# Mutating an antibody Fv against an SCP2 domain-containing protein

How can antibody loops grip a surface where oily methionines lie close to charged lysines? Burying nonpolar side chains is favorable, but any polar group buried with them needs a partner to replace the water it loses. A site on an SCP2 domain-containing protein poses this problem.

Target sequence: MNAKEKLRALVEKMNREPAHIAEEKDRVFQFDLKESGSIQVQFKDGKAYMIEEATEEPNVTLKMNDESFIKMLNDDLNTTMAFMSGKLKVDGSMGLAMKLQQLVKEYKEVS

Starting Fv: VH: DVQLQESGPSLVKPSQTLSLTCSVTGDSIADSLSSWIRKFPGNRLEYMGYVDFDGDTHYNPSLKSRISITRDTSKNQYYLDLNSVTTEDTATYYCANGPGLYWGQGTLVTVSA VL: DIVLTQSPATLSVTPGNSVSLSCRASQSVEFLIHWYQQKSHESPRLLIKAASERASGIPSRFSGSGSGTDFTLSINSVETEDFGMYFCQQFSKKPYTFGGGTKLEIK

Computed backbone of the complex, before any changes:
């Protein structure tokens, strides 16, 4: 699966089993992907929305290449090490980047 | 493994431009942040700035009018230019990736008349 | 700029004893503190990332703790190879800043 398809699958999974996002604050995550361009995920009222044209004001922007993004969505990327090695650029809160990683880990067990 | 190596002059006169090169092996600078950090006498470290994998830069505001970080991805090298140096710019200069995971060996640059 | 204050400036210890090094931030950096070791004539080496997570290859005698403004690096049973400078760095807000360092030396 490419980066967009992988993200779409995750967002659909989140809405199917919303327990892990039910208490997430309303936020917009922006992903500036080197190959795939800009994509957003909005959390609103306990639901997640994939926004393929970056139209919302982001709370955090994560910049990386598509390979790193797919690893992140597979829970195969150590976010702090990616940041430390320069593979991940964070504009906004690093804490939000790490929260996203925790959500990915929680949804790894959901089919 | 990633290796970084600084090169350039060890002595620069006041008012001149300090120019350094970082040569990188084991990783592509096209895919990572490339930064410069310096250590003053007395062990004070200063994060000078970076150029990201899109070529966009961010500089420490204390250096904004004097600093330029550029790169050549075909050579896997990036560069520091620091204009109008004074003796207060005497430091060991390090290239590093990101905020500082892998560091070069450092090069001492003395600014003296 | 966020100021990081490290204390003590110098810490003398007999090998085998344990020590704690302090890093205090002028405003909350949450858990976004790294710790580096720099030995004489060497480049800084990442020890602890994000306040408490050991970097790859770092011995278990090194540990980090804290959040907000107060952070501690602990070294249990100091070994002779541990002597040198220790720096904290915050990566919560640009520009990323470093503490002034703690020199760990043999007593």
């Amino acid at each position: 699966m490419n980066a967009k398809e992988k993200l779409r699958a995750l967002v659909e999974k989140m809405n199917r089993e919303p327990a892990h996002i039910a208490e997430e604050k309303d936020r917009v995550f922006q992903f500036d992907l080197k190959e795939s361009g800009s994509i957003q995920v909005q959390f609103k009222d306990g639901k997640a929305y994939m926004i393929e044209e970056a139209t919302e004001e982001p709370n955090v922007t994560l910049k990386m290449n598509d390979e790193s993004f797919i690893k992140m969505l597979n829970d195969d990327l150590n976010t702090t090490m990616a940041f430390m090695s320069g593979k991940l650029k964070v504009d906004g809160s690093m804490g939000l980047a790490m929260k996203l990683q925790q959500l990915v880990k929680e949804y790894k067990e959901v089919s | 493994d990633v290796q970084l190596q600084e090169s350039g002059p060890s002595l620069v006169k006041p008012s001149q431009t300090l120019s350094l090169t970082c040569s990188v092996t084991g990783d592509s600078i096209a895919d990572s942040l490339s930064s410069w950090i310096r250590k003053f006498p007395g062990n004070r470290l200063e994060y000078m700035g970076y150029v990201d994998f899109d070529g966009d830069t961010h500089y420490n505001p204390s250096l904004k009018s004097r600093i330029s970080i550029t790169r050549d991805t075909s050579k896997n090298q990036y560069y520091l230019d620091l204009n109008s140096v004074t003796t207060e710019d005497t430091a060991t200069y390090y290239c590093a990736n990101g905020p500082g995971l892998y560091w070069g060996q450092g090069t001492l640059v003395t600014v003296s008349a | 700029d966020i100021v990081l204050t490290q204390s003590p400036a110098t810490l003398s210890v007999t090998p085998g004893n344990s020590v704690s090094l302090s890093c205090r931030a002028s405003q909350s950096v949450e858990f976004l503190i790294h710790w580096y070791q720099q030995k004489s004539h060497e480049s800084p080496r990442l020890l602890i990332k994000a306040a408490s997570e050991r970097a790859s290859g770092i011995p278990s005698r090194f540990s980090g703790s804290g959040s907000g403004t107060d952070f501690t690096l602990s070294i249990n049973s100091v070994e002779t190879e541990d002597f040198g400078m220790y720096f904290c760095q915050q990566f919560s807000k640009k520009p990323y800043t470093f503490g002034g360092g703690t020199k760990l030396e043999i007593k």

All structures and outcomes here are computed predictions, not measurements. H: and L: mark the antibody's heavy and light chains, and residues without a prefix belong to the target. Numbering is sequential along each chain.

The starting Fv, which has no reliably modelled binding pose, is the initial running best. Each mutant is made from the running best and compared with it.

## L:E53D

What does shortening an acidic side chain in CDR-L2 do? Predicted affinity stays about the same. The pose is uncertain with either residue, so no contacts can be assigned, and the running best stands.

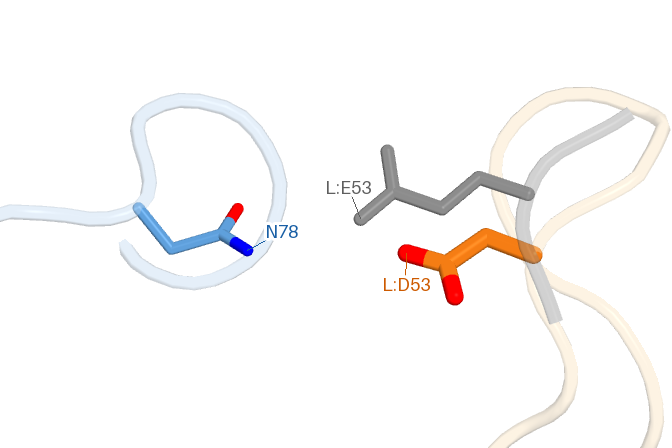
L:E53D near Asn78, with the old side chain gray, the new one orange and target residues blue. Dashes in these pictures mark polar contacts in a single prediction; some don't hold up in repeat predictions, and the text doesn't count them.

## H:S32P and H:L101F

How does proline in CDR-H1 fare alongside phenylalanine in CDR-H3? The pair is expected to reduce affinity and is dropped. One restricts the backbone and the other adds bulk, but without a trustworthy pose neither can be blamed.

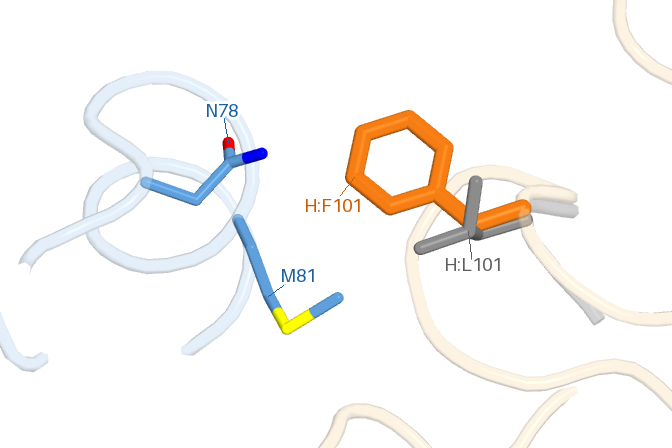
H:L101F near Asn78 and Met81, with the old binder superimposed on the new pose.

## L:F91Y

Does adding a hydroxyl to this CDR-L3 ring matter? Little change in affinity is expected. The placement remains too uncertain to identify a partner for the hydroxyl, and L:Phe91 stays.

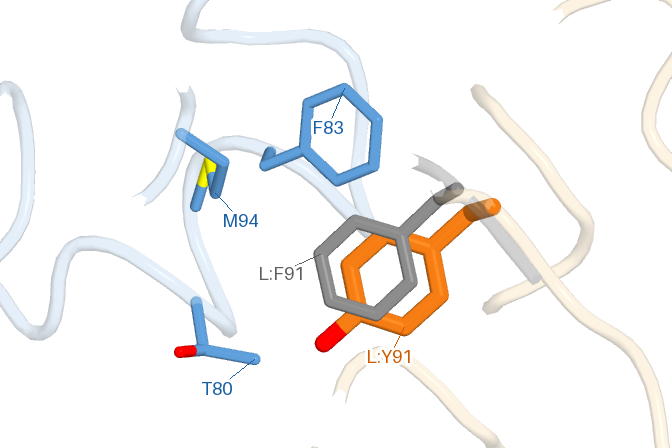
L:F91Y with Thr80, Phe83 and Met94.

## H:F53Y and H:D54L

What if CDR-H2 gains a hydroxyl and trades an acid for leucine? Predicted affinity holds roughly level. No dependable pose emerges to show what either residue does, and neither mutation is kept.

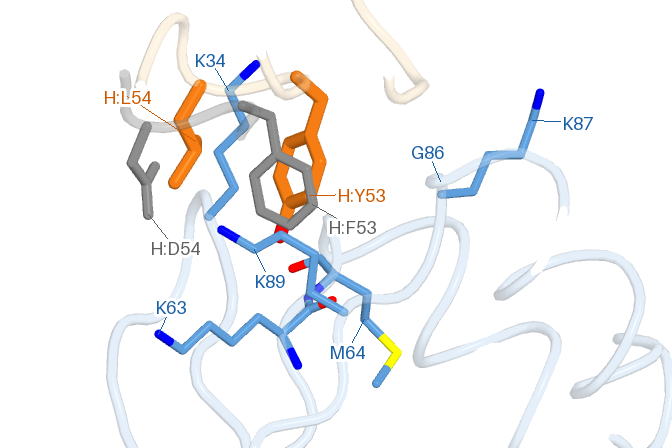
H:F53Y and H:D54L with Lys34, Lys63, Gly86, Lys87 and Lys89.

## H:L33Q

What follows from replacing a CDR-H1 leucine with a polar amide? Affinity is expected to be much as before. The binding geometry is still unresolved, and H:Leu33 remains.

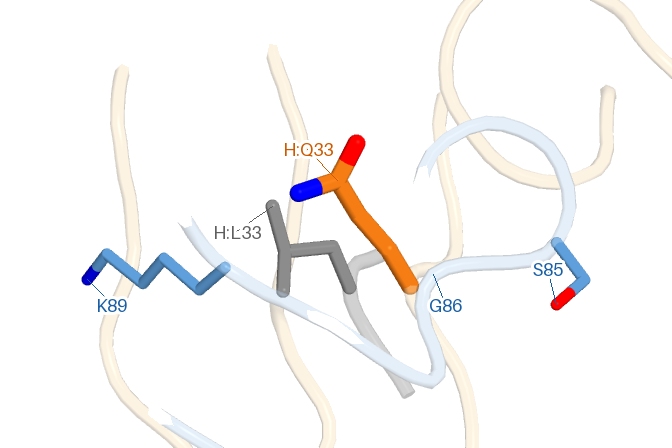
H:L33Q beside Ser85, Gly86 and Lys89.

## H:F53D and H:L101V

How do an extra CDR-H2 acid and a smaller CDR-H3 side chain work together? They are expected to reduce affinity, so both are discarded. There are no reliable contacts to explain the loss.

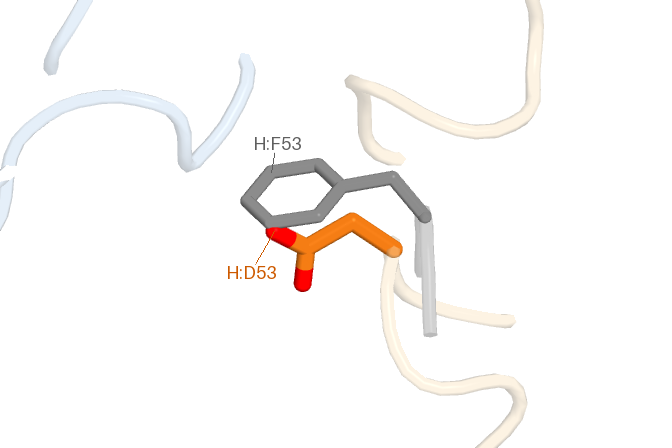
H:F53D, with the old binder superimposed on the new pose and no target residue close enough to draw.

## H:D52Q

What happens when a CDR-H2 aspartate becomes a longer, neutral glutamine? No real shift in affinity is predicted. H:Asp52 has no assignable contacts at this stage, whereas H:Gln52 hydrogen-bonds to the Gly86 backbone and rests against Lys89. These contacts bring no evident advantage, and the mutation is not kept.

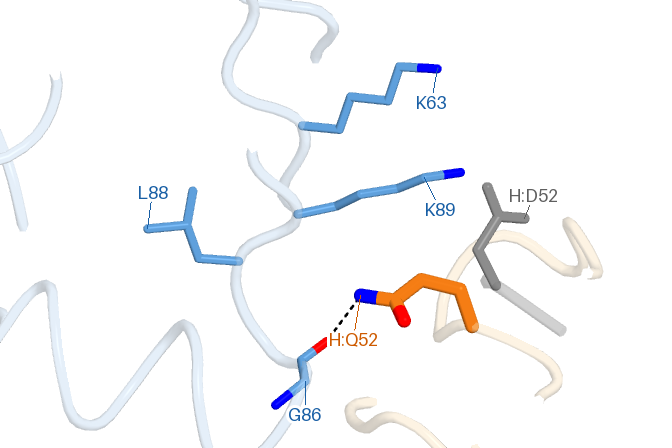
H:D52Q with Lys63, Gly86, Leu88 and Lys89.

## H:D27Y

What about an aromatic ring in place of an acid in CDR-H1? This is expected to reduce affinity. With both poses uncertain, the cause is unclear, and the starting Fv remains the running best.

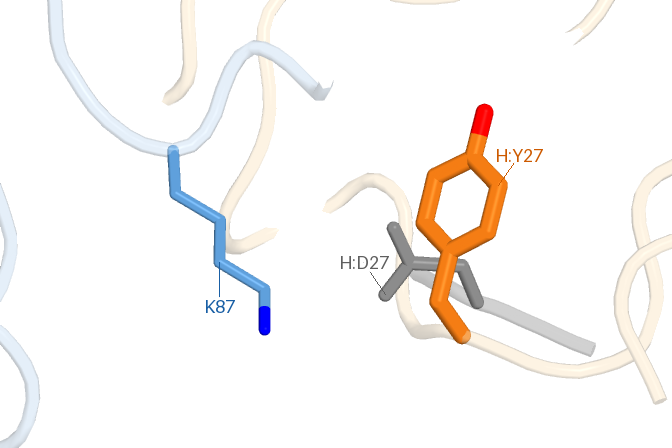
H:D27Y near Lys87.

## H:A30S and H:P99T

What do two small hydroxyl-bearing residues do in CDR-H1 and CDR-H3? Together they are expected to enhance affinity greatly, and this mutant becomes the running best.

Neither position had reliable contacts before. H:Ser30 still has no stable partner, but H:Thr99 lies against Met84 and makes two hydrogen bonds to its backbone, one through its own backbone. Proline lacks both a backbone NH and a hydroxyl, so threonine plausibly supplies a way to anchor the loop. Because the mutations arrive together, however, the gain cannot be assigned to either alone.

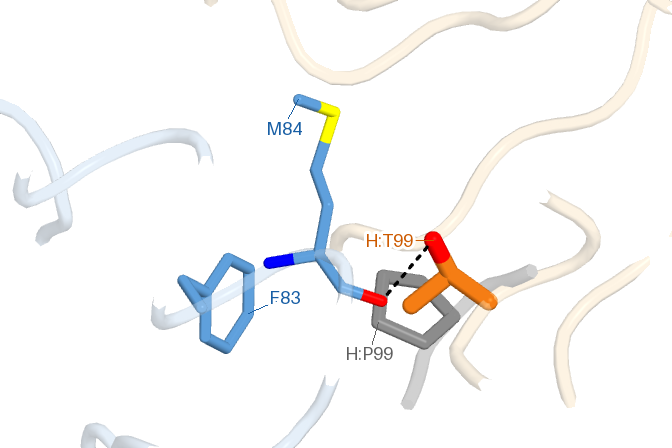
H:P99T with Phe83 and Met84.

## H:F53Y

What does tyrosine do as the only change in CDR-H2? It leaves predicted affinity essentially unchanged and is not adopted. H:Phe53 lies against Lys63, Lys87 and Lys89, while H:Tyr53 meets Gly86 and Lys87. L:Phe31 also loses contact with Thr80. The ring's exact partners appear to matter little.

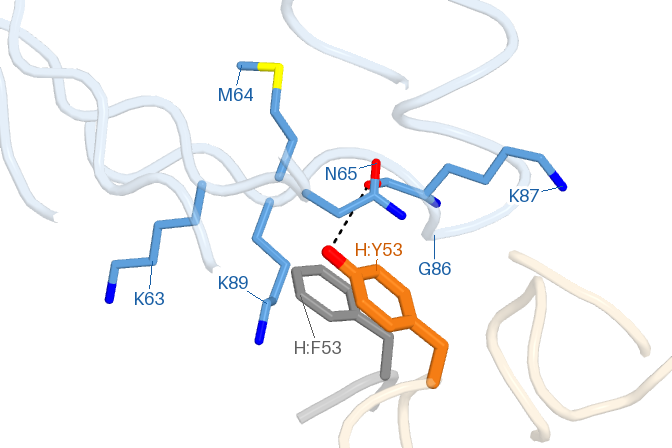
H:F53Y with Lys63, Gly86, Lys87 and Lys89.

## H:F53T

What if that ring gives way to a small polar side chain? Threonine is expected to enhance affinity, and it joins the running best.

Where phenylalanine leans on three lysines, H:Thr53 only grazes Gly86 and Lys89, and the contact between L:Phe31 and Thr80 is again lost. The contacts do not explain the gain. Possibly a compact, uncharged residue lets the neighboring loop residues settle more comfortably.

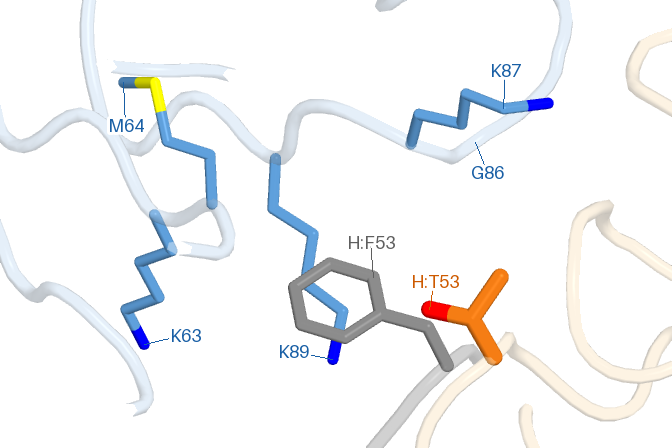
H:F53T with Lys63, Gly86, Lys87 and Lys89.

## L:F31L

How does leucine compare with phenylalanine in CDR-L1? It is expected to reduce affinity sharply, so L:Phe31 stays. The ring covers both Met94 and Met98, whereas leucine reaches only Met98. A new contact between H:Ser32 and Ser85 does not compensate. A broad aromatic face probably suits the two flexible, polarizable methionines better.

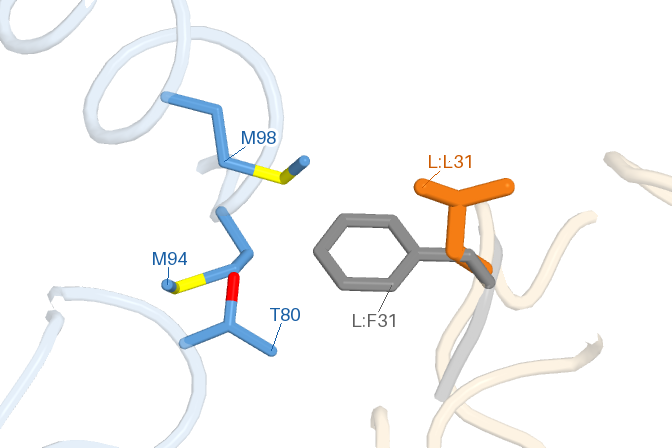
L:F31L with Thr80, Met94 and Met98.

## L:F91K

What does a positive charge do at this CDR-L3 position? A large reduction in affinity is expected, and the mutant is set aside.

L:Phe91 nestles against Phe83 and Met84, which lysine scarcely reaches. H:Thr99 also loses its packing and both hydrogen bonds with Met84, shifting to Met81 and Ser85. Replacing a ring with a charge beside this nonpolar patch seems to unsettle the heavy chain's hold as well.

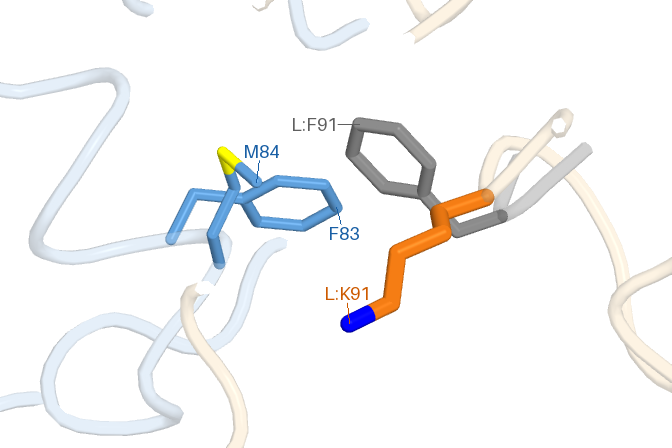
L:F91K with Phe83 and Met84.

## H:L101V and L:F31Y

What results from valine in CDR-H3 combined with tyrosine in CDR-L1? The combination is expected to reduce affinity, leaving the running best unchanged.

H:Leu101 contacts Met84 and Ser85, but the shorter valine only brushes Met84. L:Tyr31 retains both methionine contacts and adds packing and a hydrogen bond with Thr80. Lost packing at H:101 is a plausible cause, and valine there also appears in an earlier mutant with lower predicted affinity. Neither mutation is tested alone, though.

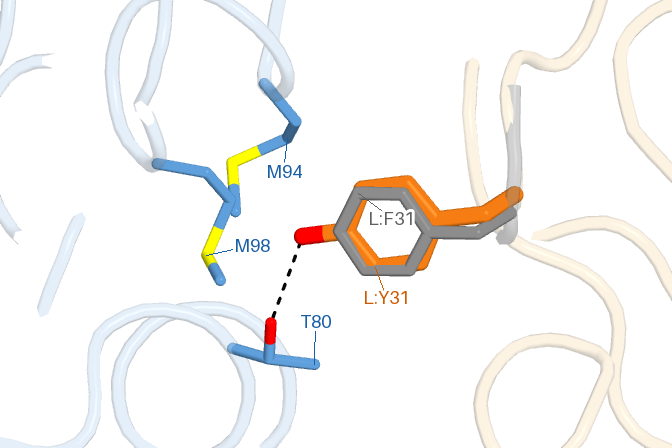
L:F31Y with Thr80, Met94 and Met98.

## H:D52N

What if this CDR-H2 residue keeps its shape but loses its charge? A reduction in affinity is expected, so H:Asp52 is retained.

Aspartate packs against Lys89 and forms a salt bridge with it. Asparagine instead contacts Gly86 and hydrogen-bonds to its backbone. H:Asp56 takes up a salt bridge with Lys89, H:Ser32 hydrogen-bonds to the Ser85 backbone, and H:Leu33 gains packing against Ser85. Meanwhile, H:Thr99 loses one bond to Met84, and H:Leu101 leaves Ser85.

The original charge pair may help align the loops. That would fit the neutral result for H:D52Q, made when the running best had no settled pose to disturb.

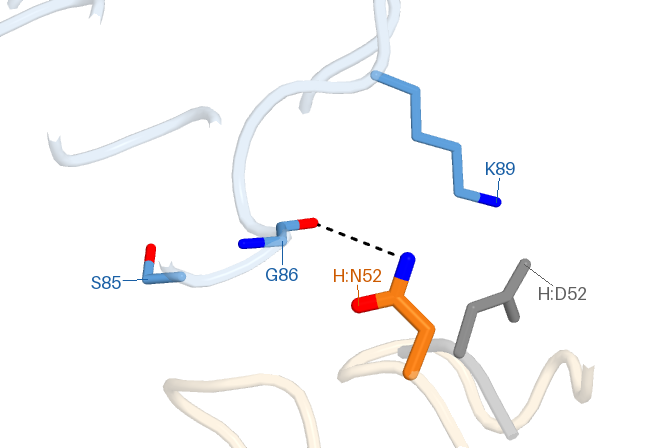
H:D52N with Ser85, Gly86 and Lys89.

## H:G98W

How does the largest side chain fare in place of glycine in CDR-H3? It is expected to reduce affinity severely, and glycine stays.

H:Gly98 only skims Met84 and Ser85, while tryptophan presses against both and against Met81. Yet H:Thr99 loses a hydrogen bond to Met84, H:Leu101 loses its packing there, and H:Leu33 leaves Gly86. The ring probably acts as a wedge, gaining contacts at its neighbors' expense.

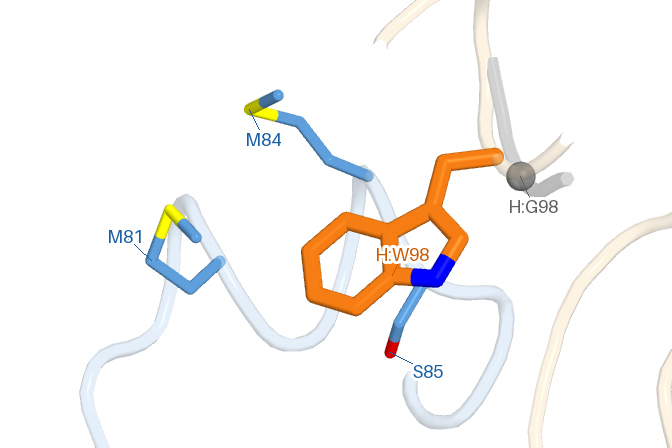
H:G98W with Met81, Met84 and Ser85.

## H:D54R and L:E30D

What comes of reversing a CDR-H2 charge while shortening a CDR-L1 acid? Predicted affinity falls steeply, and neither mutation is kept.

H:Asp54 forms salt bridges with Lys34 and Lys89, which arginine trades for a hydrogen bond to the Asp32 backbone. L:Glu30 packs against Ser93 and Met94 and hydrogen-bonds to Ser93 and the backbones of Met94 and Gly95. L:Asp30 holds no lasting contact. Charge repulsion and insufficient reach are both plausible causes, and this mutant cannot separate them.

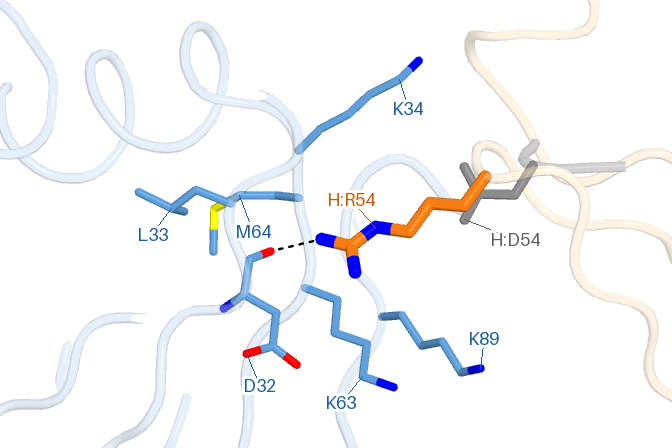
H:D54R with Asp32, Lys34, Lys63 and Lys89.

## What this target wants from a binder

The best design overall carries H:A30S, H:F53T and H:P99T. It has a confidently modelled interface and is expected to bind far more strongly than the starting Fv.

Final Fv: VH: DVQLQESGPSLVKPSQTLSLTCSVTGDSISDSLSSWIRKFPGNRLEYMGYVDTDGDTHYNPSLKSRISITRDTSKNQYYLDLNSVTTEDTATYYCANGTGLYWGQGTLVTVSA VL: DIVLTQSPATLSVTPGNSVSLSCRASQSVEFLIHWYQQKSHESPRLLIKAASERASGIPSRFSGSGSGTDFTLSINSVETEDFGMYFCQQFSKKPYTFGGGTKLEIK

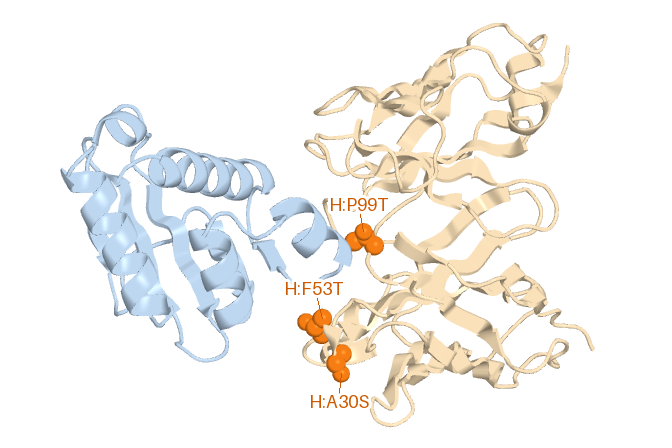
The final complex, with the target pale blue, the binder pale orange and side chains that differ from the start as orange spheres.

The predictions favor nonpolar cover for the target's helical patch. Aromatic rings suit L:91, against Phe83 and Met84, and L:31, against Met94 and Met98. H:Leu101 covers Met84 and Ser85, with further packing from L:Leu32, L:His34 and framework residue L:Lys49.

They also favor partners for the exposed backbone: H:Thr99 at Met84, the H:Leu33 backbone at Ser85, and the long L:Glu30 side chain at Ser93 through Gly95. Acids at H:52 and H:54 pair with Lys89, and H:Asp54 also reaches Lys34. Between these acids, threonine is preferred to a ring.

The predictions argue against bulk at H:98, lysine at L:91, leucine at L:31 and loss of the H:52 charge. Evidence against a positive charge at H:54 or shorter side chains at L:30 and H:101 is less direct, because it comes only from paired mutations.